The target was a RES domain-containing protein from Cytophagales. The site on it consisted of a stretch of strand with accessible backbone, together with neighbouring helices and loops that offered nonpolar side chains and two arginines.

Target sequence: MILFRITLKDYAKTLYAPGVPGRWNRRGELVIYCAENIAVAALENMAHRMGQGGLGGDFACMQIQIPDDVSIQAVSIGSLPPDWGLPSSYAVTQPMGSAWYRNNSALLLKVPAATCPGQFNFVINSMHQDFKRVEIIGTTPFMFDPRFKSIDEELVRISKKPKK

The binder was a nanobody of 118 residues, with this starting sequence: QVQLVESGGGLVQPGGSLRLSCAASGFWKPPPYDNWYRQVPGQGLEWVTSIERRGEMKYADSVKGRFTVSRDNPKSTVSLQMNSLKPEDTGVYYCMAFQFGPDFIFHWGQGTQVTVSS

This is the structural model for those sequences.
Amino acid sequence: MILFRITLKDYAKTLYAPGVPGRWNRRGELVIYCAENIAVAALENMAHRMGQGGLGGDFACMQIQIPDDVSIQAVSIGSLPPDWGLPSSYAVTQPMGSAWYRNNSALLLKVPAATCPGQFNFVINSMHQDFKRVEIIGTTPFMFDPRFKSIDEELVRISKKPKK
Amino acid sequence: QVQLVESGGGLVQPGGSLRLSCAASGFWKPPPYDNWYRQVPGQGLEWVTSIERRGEMKYADSVKGRFTVSRDNPKSTVSLQMNSLKPEDTGVYYCMAFQFGPDFIFHWGQGTQVTVSS
Repeated sequence: MILFRITLKDYAKTLYAPGVPGRWNRRGELVIYCAENIAVAALENMAHRMGQGGLGGDFACMQIQIPDDVSIQAVSIGSLPPDWGLPSSYAVTQPMGSAWYRNNSALLLKVPAATCPGQFNFVINSMHQDFKRVEIIGTTPFMFDPRFKSIDEELVRISKKPKK
Repeated sequence: QVQLVESGGGLVQPGGSLRLSCAASGFWKPPPYDNWYRQVPGQGLEWVTSIERRGEMKYADSVKGRFTVSRDNPKSTVSLQMNSLKPEDTGVYYCMAFQFGPDFIFHWGQGTQVTVSS
């Protein structure tokens, strides 16, 4: 299957696991977040970068090939607490993802996308034995629509105004 | 059918202690991880502690040094010893467990109320 990751162009050449904490991983856990499609990848970047001037970068969309016979574990959305998707809820989901990562029996964790209900993200365990079979098969330039970039810039200007 | 049942909640004064227990049944083998979460009034659900089958323990910063998690695999129980309790520890405490399988399903108890108040 093909997964998608939008990142700054300079970081799109390798599958780098930064070890920074995310919704499904604790600090130091070497994972890579991918989306099931480009639209979800774009929404994830907007959610992470908007309001901080982050949409103006030189991005690339990575196409990441996953072999069809790899192990996948899927988080059951019905077993998650109702507010799991809030930006403040990382402490709720991190232990769940850490359990998958430390057990290391599956290459992928399939998770619901907090930004897009009904869609999925995939977390890749870079320490799994099948990680060497994961390939970047292409990259394409990616730019956010200028209307989103304009909104982002306005949000930055508003947040820097002195409060009365 | 998987069930988790918490017990041991109650009213305690600041500085006091409580011991919570979580009894598990219906798992086809012992869960690889057991967890405690709490619902604090006016806040969302927060993670408190985890214990692995092999005994590794992790704690939220807010409870380190005061809370101790333990696991009795033969009895399928997990315990949480809570010492030096503070009013901010007030909440409903839930145990959560899972097994690795094709679906990653999280099982929750019904919760037990802990109230720290003078």

Numbering is sequential along each chain and follows no antibody scheme. All structures and outcomes described here came from a structural model and remain plausible but untested predictions.

In the starting design, the binder's CDR3 loop paired its backbone with target A74 and S76, while its F98, F100, F104 and F106 lay against the surrounding surface. Framework residues Y37, L45, W47 and W108 covered a patch that included target P81, V92, P95 and M96, and two CDR2 glutamates formed salt bridges with target R102. Each step applied a set of mutations to the running best binder.

The first step combined Y33W, in CDR1, with D103I, in CDR3. The tyrosine had rested on target A99, and the aspartate had only grazed target A74. The variant was expected to be a much stronger binder and became the running best. W33 kept the contact with target A99, I103 settled against target S76, and binder L45 gained a backbone hydrogen bond to target D83. A broader ring and the removal of a poorly paired charge could each have helped.

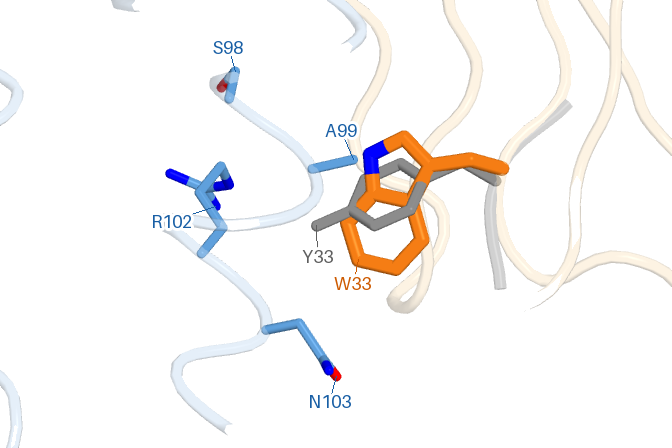
Y33W beside target S98, A99, R102 and N103, with the old side chain in gray, the new in orange and target residues in blue. Throughout, dashed lines are the polar contacts of just the one model drawn; only those that persist from model to model count as bonds in the text.

E52K and I103K came next, replacing a CDR2 glutamate that formed a salt bridge with target R102 and the isoleucine lying on target S76. The pair was predicted to destabilize the complex severely. The binder could not be placed reliably, so its contacts were unknown, although a lysine facing target R102 would plausibly have been repelled.

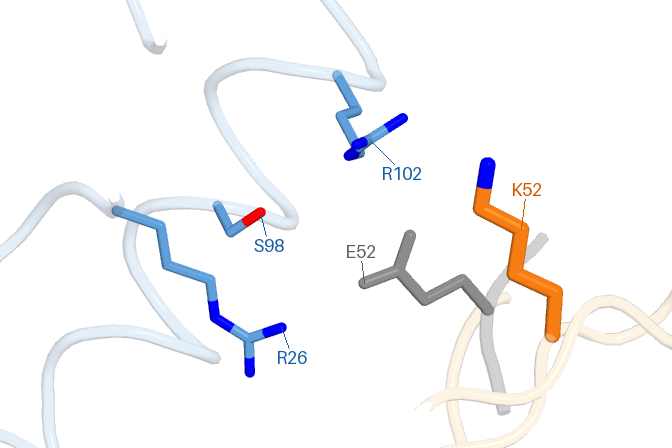
E52K near target R26, S98 and R102.

Two CDR3 rings were then enlarged by F100W and F106W. F100 had touched target A99 and N103, while F106 had nestled among target V75, S79, L80 and M96, its backbone hydrogen bonded to the serine. By the score, this design was far inferior. No dependable binding arrangement emerged, perhaps because at least one of the sites lacked room for tryptophan.

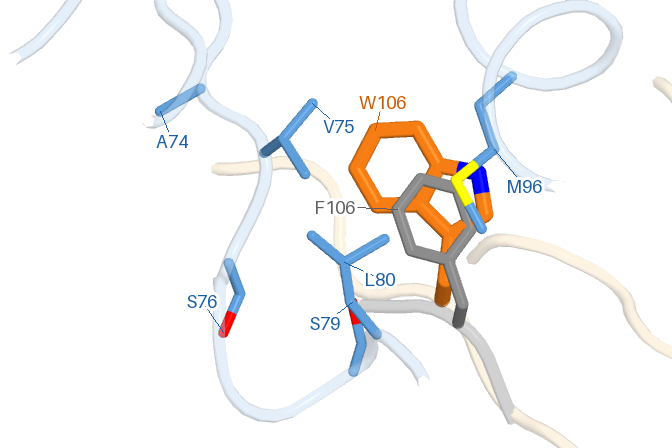
F106W among target V75, S79, L80 and M96.

In the fourth step, E56D shortened the other acid paired with target R102, and I105N replaced a CDR3 residue that only brushed target S76 and S79. A much weaker binder was expected. Yet D56 retained the salt bridge and N105 made the same faint contacts, so the interface did not explain the loss.

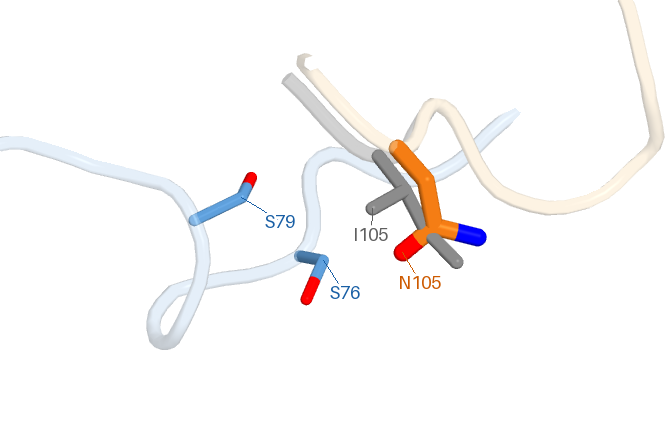
I105N next to target S76 and S79.

The fifth step made E52F, at a salt bridge to target R102, and F104I, where the ring had touched target Q73, W100 and L109 and the backbone had paired with target A74 and S76. These mutations were predicted to stabilize the complex and were carried forward. F52 lay against target R102, as aromatic rings often do with arginine. I104 kept the backbone pairing and the contact with target Q73, while binder F98 and I105 gained packing on target M96 and S76, respectively. A β-branched residue may have suited the strand-like loop, but its contribution could not be separated from that of F52.

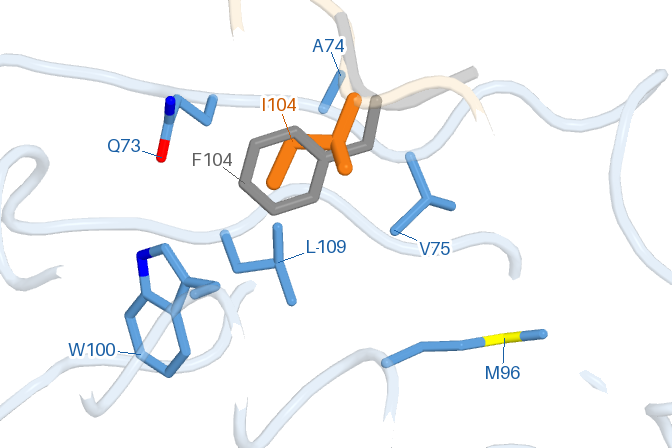
F104I with target Q73, A74, V75, W100 and L109.

F100L and I105T followed, altering the ring on target A99 and N103 and the isoleucine now resting on target S76. The result was far inferior to the running best by the score, and its position on the target was uncertain. Both mutations reduced the nonpolar bulk of CDR3, which may have been needed to seat the loop.

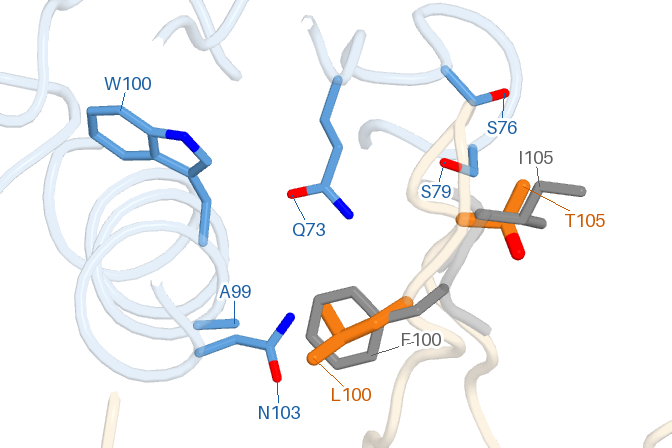
F100L and I105T near target S76, S79, A99 and N103.

The seventh step joined I103K to I104T. I103 had contacted target S76, and I104 had touched target Q73 while pairing with the target strand. Together they were predicted to destabilize the complex greatly. No trustworthy structure was obtained, as in the earlier step containing I103K, and this segment may have tolerated charged or polar replacements poorly.

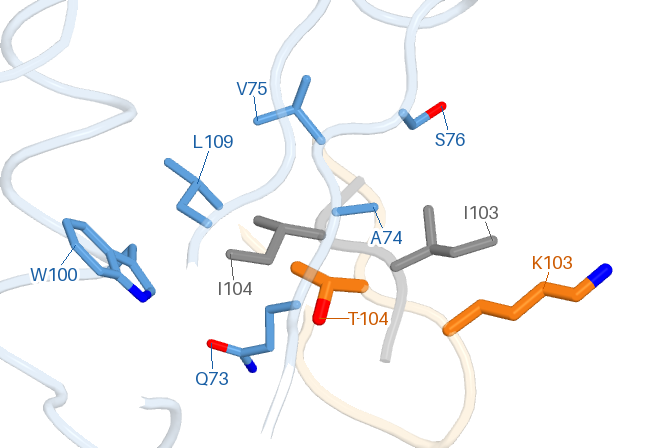
I104T and I103K, laid onto the earlier design's pose, beside target Q73, A74, V75 and S76.

W33P, F52Y and F106A were introduced together. The three original rings had met, in order, target A99, target R102 and the target pocket of V75, S79, L80 and M96. This variant was expected to be a far weaker binder. Y52 made hydrogen bonds to target R26 and S98, but P33 had no stable contact and A106 kept only its backbone bond. The hydrogen bond of binder Y37 also moved from target V92 to A91. The loss of two packed rings probably outweighed the new polar contacts.

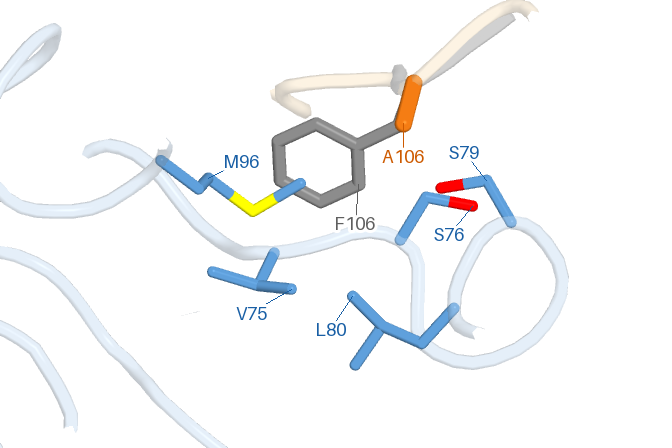
F106A with target V75, S76, S79, L80 and M96.

In the ninth step, F106A removed the same ring from its pocket, accompanied by F98I at a residue that had covered target P95, M96 and A99. The score rated the design far inferior. I98 no longer reached target A99, A106 lost target V75 and L80, and binder Y37 again shifted to target A91. An underfilled pocket was a likely common cause in both alanine variants.

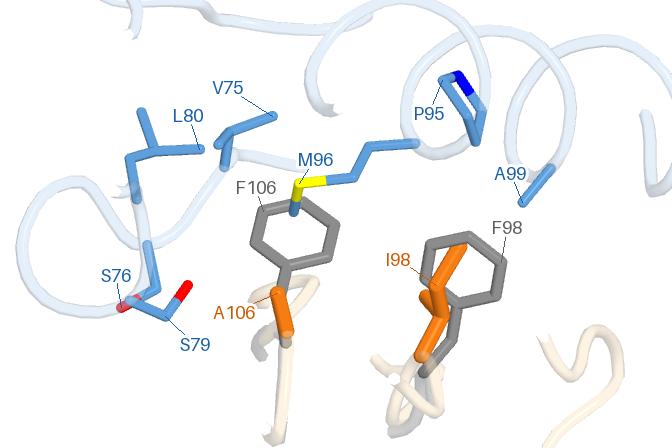
F106A and F98I facing target V75, L80, P95, M96 and A99.

The tenth step comprised F52R, F98L and I105N. F52 had lain on target R102, F98 on target P95, M96 and A99, and I105 on target S76. The combination was expected to give a weaker binder. Although N105 formed a hydrogen bond to target S76, L98 retained only target A99, and R52 brought a positive charge close to target R102. Repulsion and reduced packing could both have contributed.

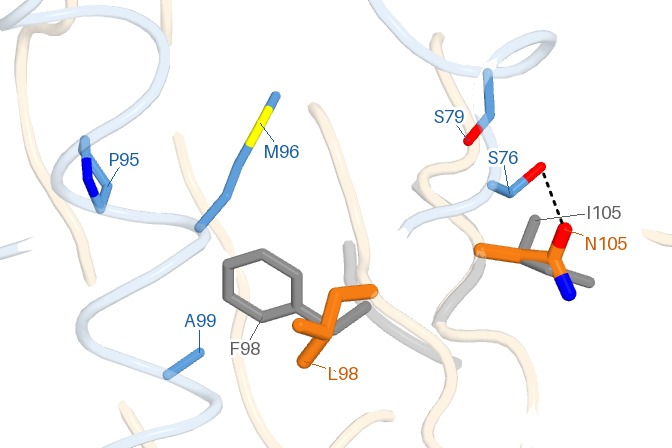
F98L and I105N near target S76, S79, P95, M96 and A99.

E56D and F98I then returned alongside the CDR3 mutation P102E. E56 had formed a salt bridge with target R102, F98 had spanned target P95, M96 and A99, and binder P102 had shared a backbone hydrogen bond with target A74. This design was superior by the score and became the running best. D56 and E102 preserved those polar interactions, whereas I98 only skimmed target A99 and I105 lost its packing on target S76. The contacts therefore did not account for the gain. It did suggest that I105N and F106A had been the main liabilities in the fourth and ninth steps.

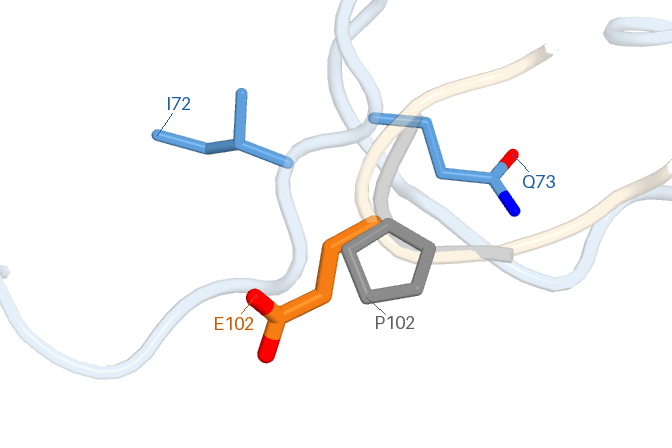
P102E beside target I72 and Q73.

The twelfth step paired G101R, at a CDR3 glycine whose backbone bonded to target Q73, with F106P, at the residue that filled the pocket and bonded to target S79. Strong destabilization of the complex was predicted, and the model settled on no reliable pose. Proline lacks both an aromatic ring and a backbone amide hydrogen, so it may have disturbed packing and hydrogen bonding alike, although the arginine could also have interfered.

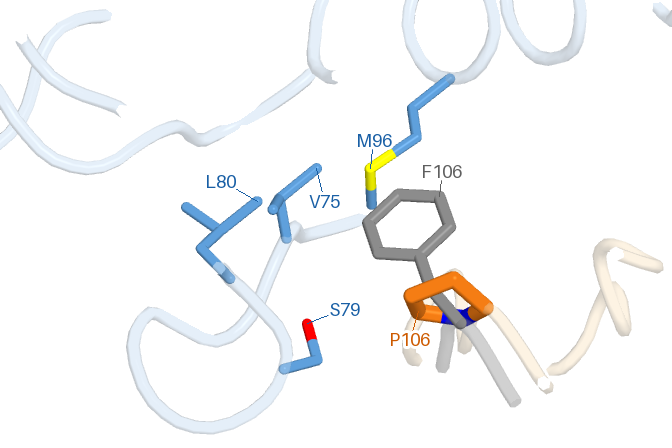
F106P among target V75, S79, L80 and M96.

K58L, G101L and F106T were tried next. In CDR2, K58 had leaned on target R26 near the like charge of target R102, while G101 had bonded to target Q73 and F106 had occupied its pocket. The variant was expected to be a much weaker binder. L58 and L101 maintained the contacts with target R26 and Q73. T106 bonded to the backbone of target S79 but packed only against target M96, and binder L45 lost target P81 and V92. Any relief of charge repulsion was apparently too small to offset the lost packing.

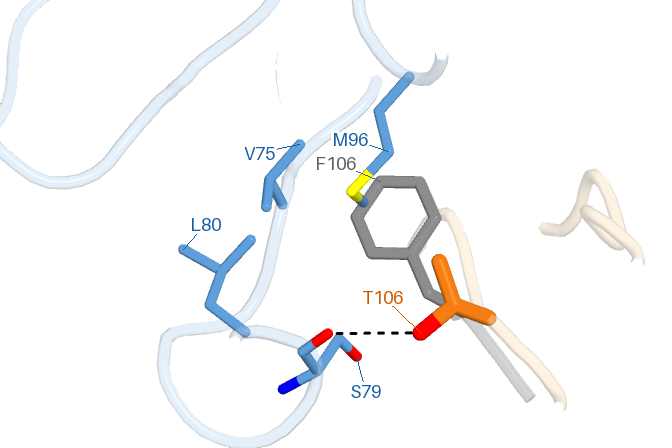
F106T with target V75, S79, L80 and M96.

The fourteenth step revisited W33P and F106A, this time leaving binder F52 unchanged. W33 had by now been touching target A99 and R102, and F106 still held its pocket. The design was far inferior by the score. P33 made no lasting contact, and A106 reached target S79 and M96 but not V75 or L80. Here too, small side chains seemed unable to replace the surface buried by the rings.

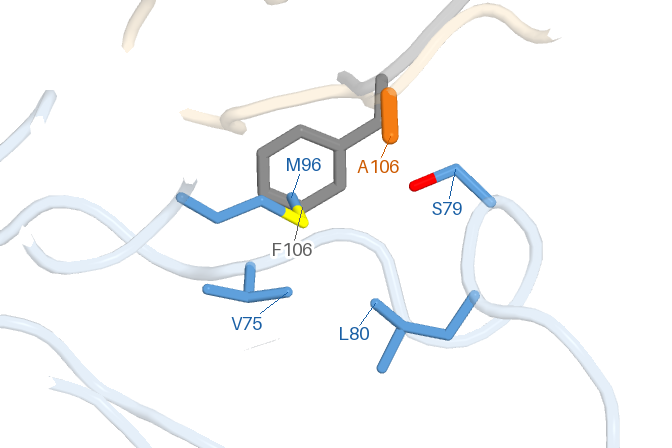
F106A surrounded by target V75, S79, L80 and M96.

F52Q, G101E and F106L changed, respectively, a ring by then in only marginal contact with target R102, the glycine bonded to target Q73, and the pocket phenylalanine. They were predicted to destabilize the complex substantially. E101 kept its backbone bond, but Q52 found no steady partner and binder D56 lost its salt bridge. Like alanine, L106 missed target V75 and L80, suggesting that hydrophobicity alone was insufficient without the ring's shape and reach.

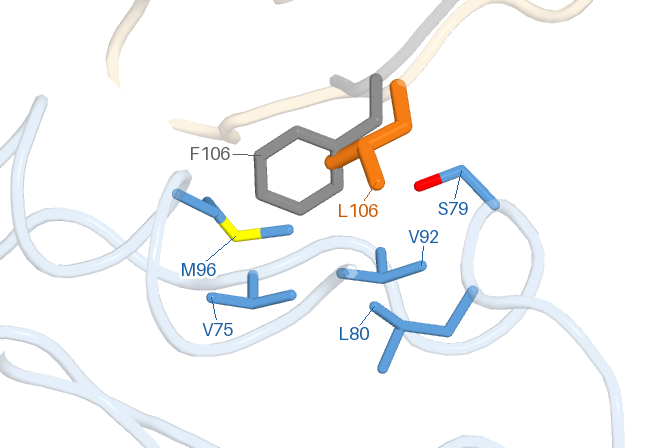
F106L near target V75, S79, L80, V92 and M96.

In the sixteenth step, I98Q replaced a residue that scarcely met target A99, and I104F restored the original ring where isoleucine had touched target Q73 and paired with the strand. The expectation was of a far weaker binder. F104 regained target W100 and L109, while Q98 lay loosely by target M96 and A99. A polar amide beside this nonpolar surface may have been costly, though the contacts alone did not explain so large a decline.

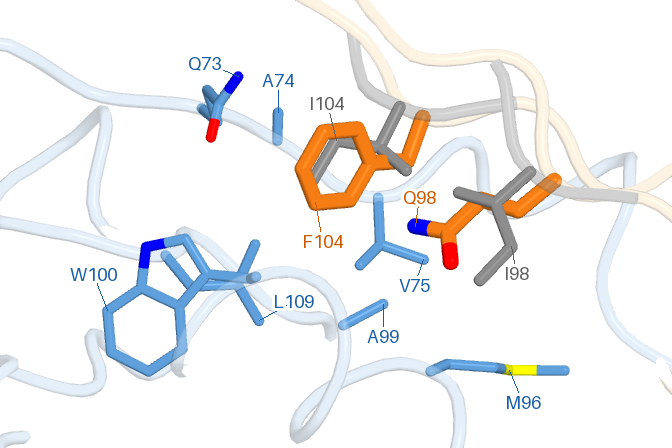
I104F and I98Q with target Q73, M96, A99, W100 and L109.

I105P and F106Y altered adjacent residues, the first lightly touching target S76 and S79 and the second seated in the pocket. The score placed this variant far below the running best, and no binding geometry could be assigned with confidence. Proline may have distorted the loop next to its paired backbone, or the tyrosine hydroxyl may have fitted poorly in a largely nonpolar pocket.

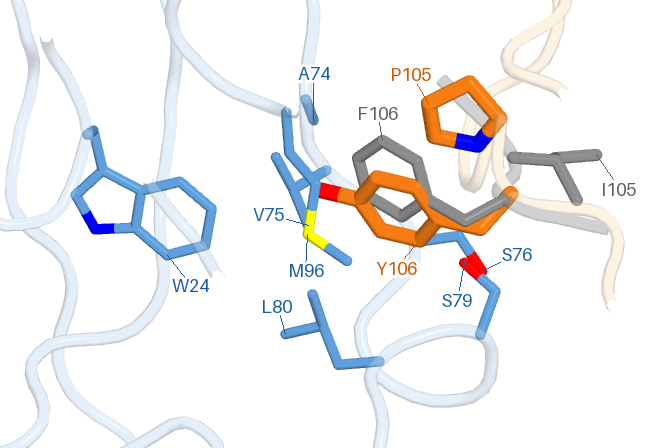
F106Y and I105P, laid onto the earlier design's pose, near target V75, S76, S79, L80 and M96.

The eighteenth step combined F100L, G101L and F106R. F100 had rested on target A99 and N103, G101 had bonded to target Q73, and F106 had filled the pocket. The complex was predicted to be greatly destabilized, and the binder's placement was unresolved. Burying an arginine among nonpolar residues would probably have been unfavorable, and the loss of the F100 ring may have added to the cost.

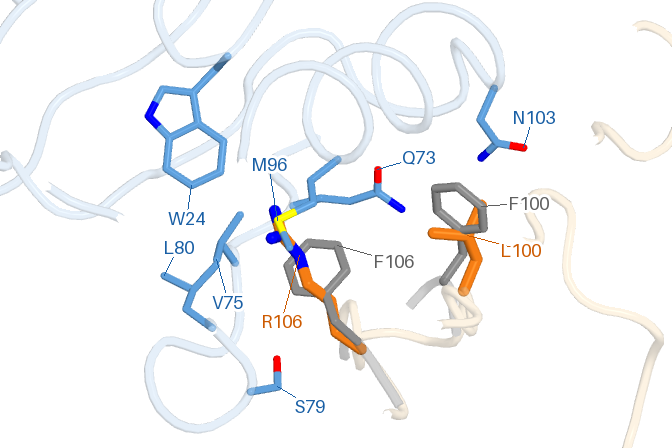
F106R and F100L, laid onto the earlier design's pose, with target V75, S79, L80, M96 and N103.

The best design overall came from the eleventh step and carried Y33W, E52F, E56D, F98I, P102E, D103I and F104I. Its interface was modelled with confidence, and it was expected to be a much stronger binder than the starting nanobody.

Final sequence: QVQLVESGGGLVQPGGSLRLSCAASGFWKPPPWDNWYRQVPGQGLEWVTSIFRRGDMKYADSVKGRFTVSRDNPKSTVSLQMNSLKPEDTGVYYCMAIQFGEIIIFHWGQGTQVTVSS

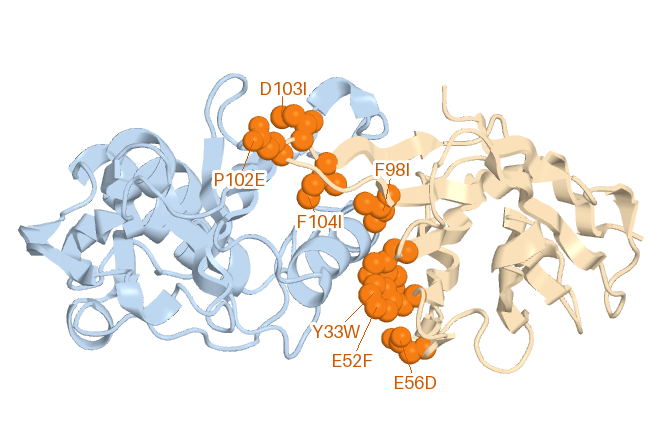
The final complex, with the target in pale blue, the binder in pale orange and side chains that differ from the start as orange spheres.

Taken together, the predictions favored a binder whose CDR3 backbone, at positions 101, 102 and 104, hydrogen bonded to target Q73, A74 and S76, and whose F106 filled the pocket of target V75, S79, L80 and M96. They also favored aromatic residues at binder positions 33 and 100 over target A99, isoleucines at 103 to 105, and a nonpolar residue at 98. Near target R102, the preferred combination was an acid at binder position 56 and a phenylalanine at 52. Binder Y37, L45, W47, M96 and W108 supplied much of the remaining interface but were never varied.

The predictions disfavored every design that replaced binder F106, whether with a smaller, larger, polar or charged residue. They likewise went against designs with a positive charge at binder position 52 or 103, a polar residue at 98, 104 or 105, or a proline at 33 or 105. Because mutations always came in groups, these preferences were inferences, of which the best supported was to keep phenylalanine at position 106.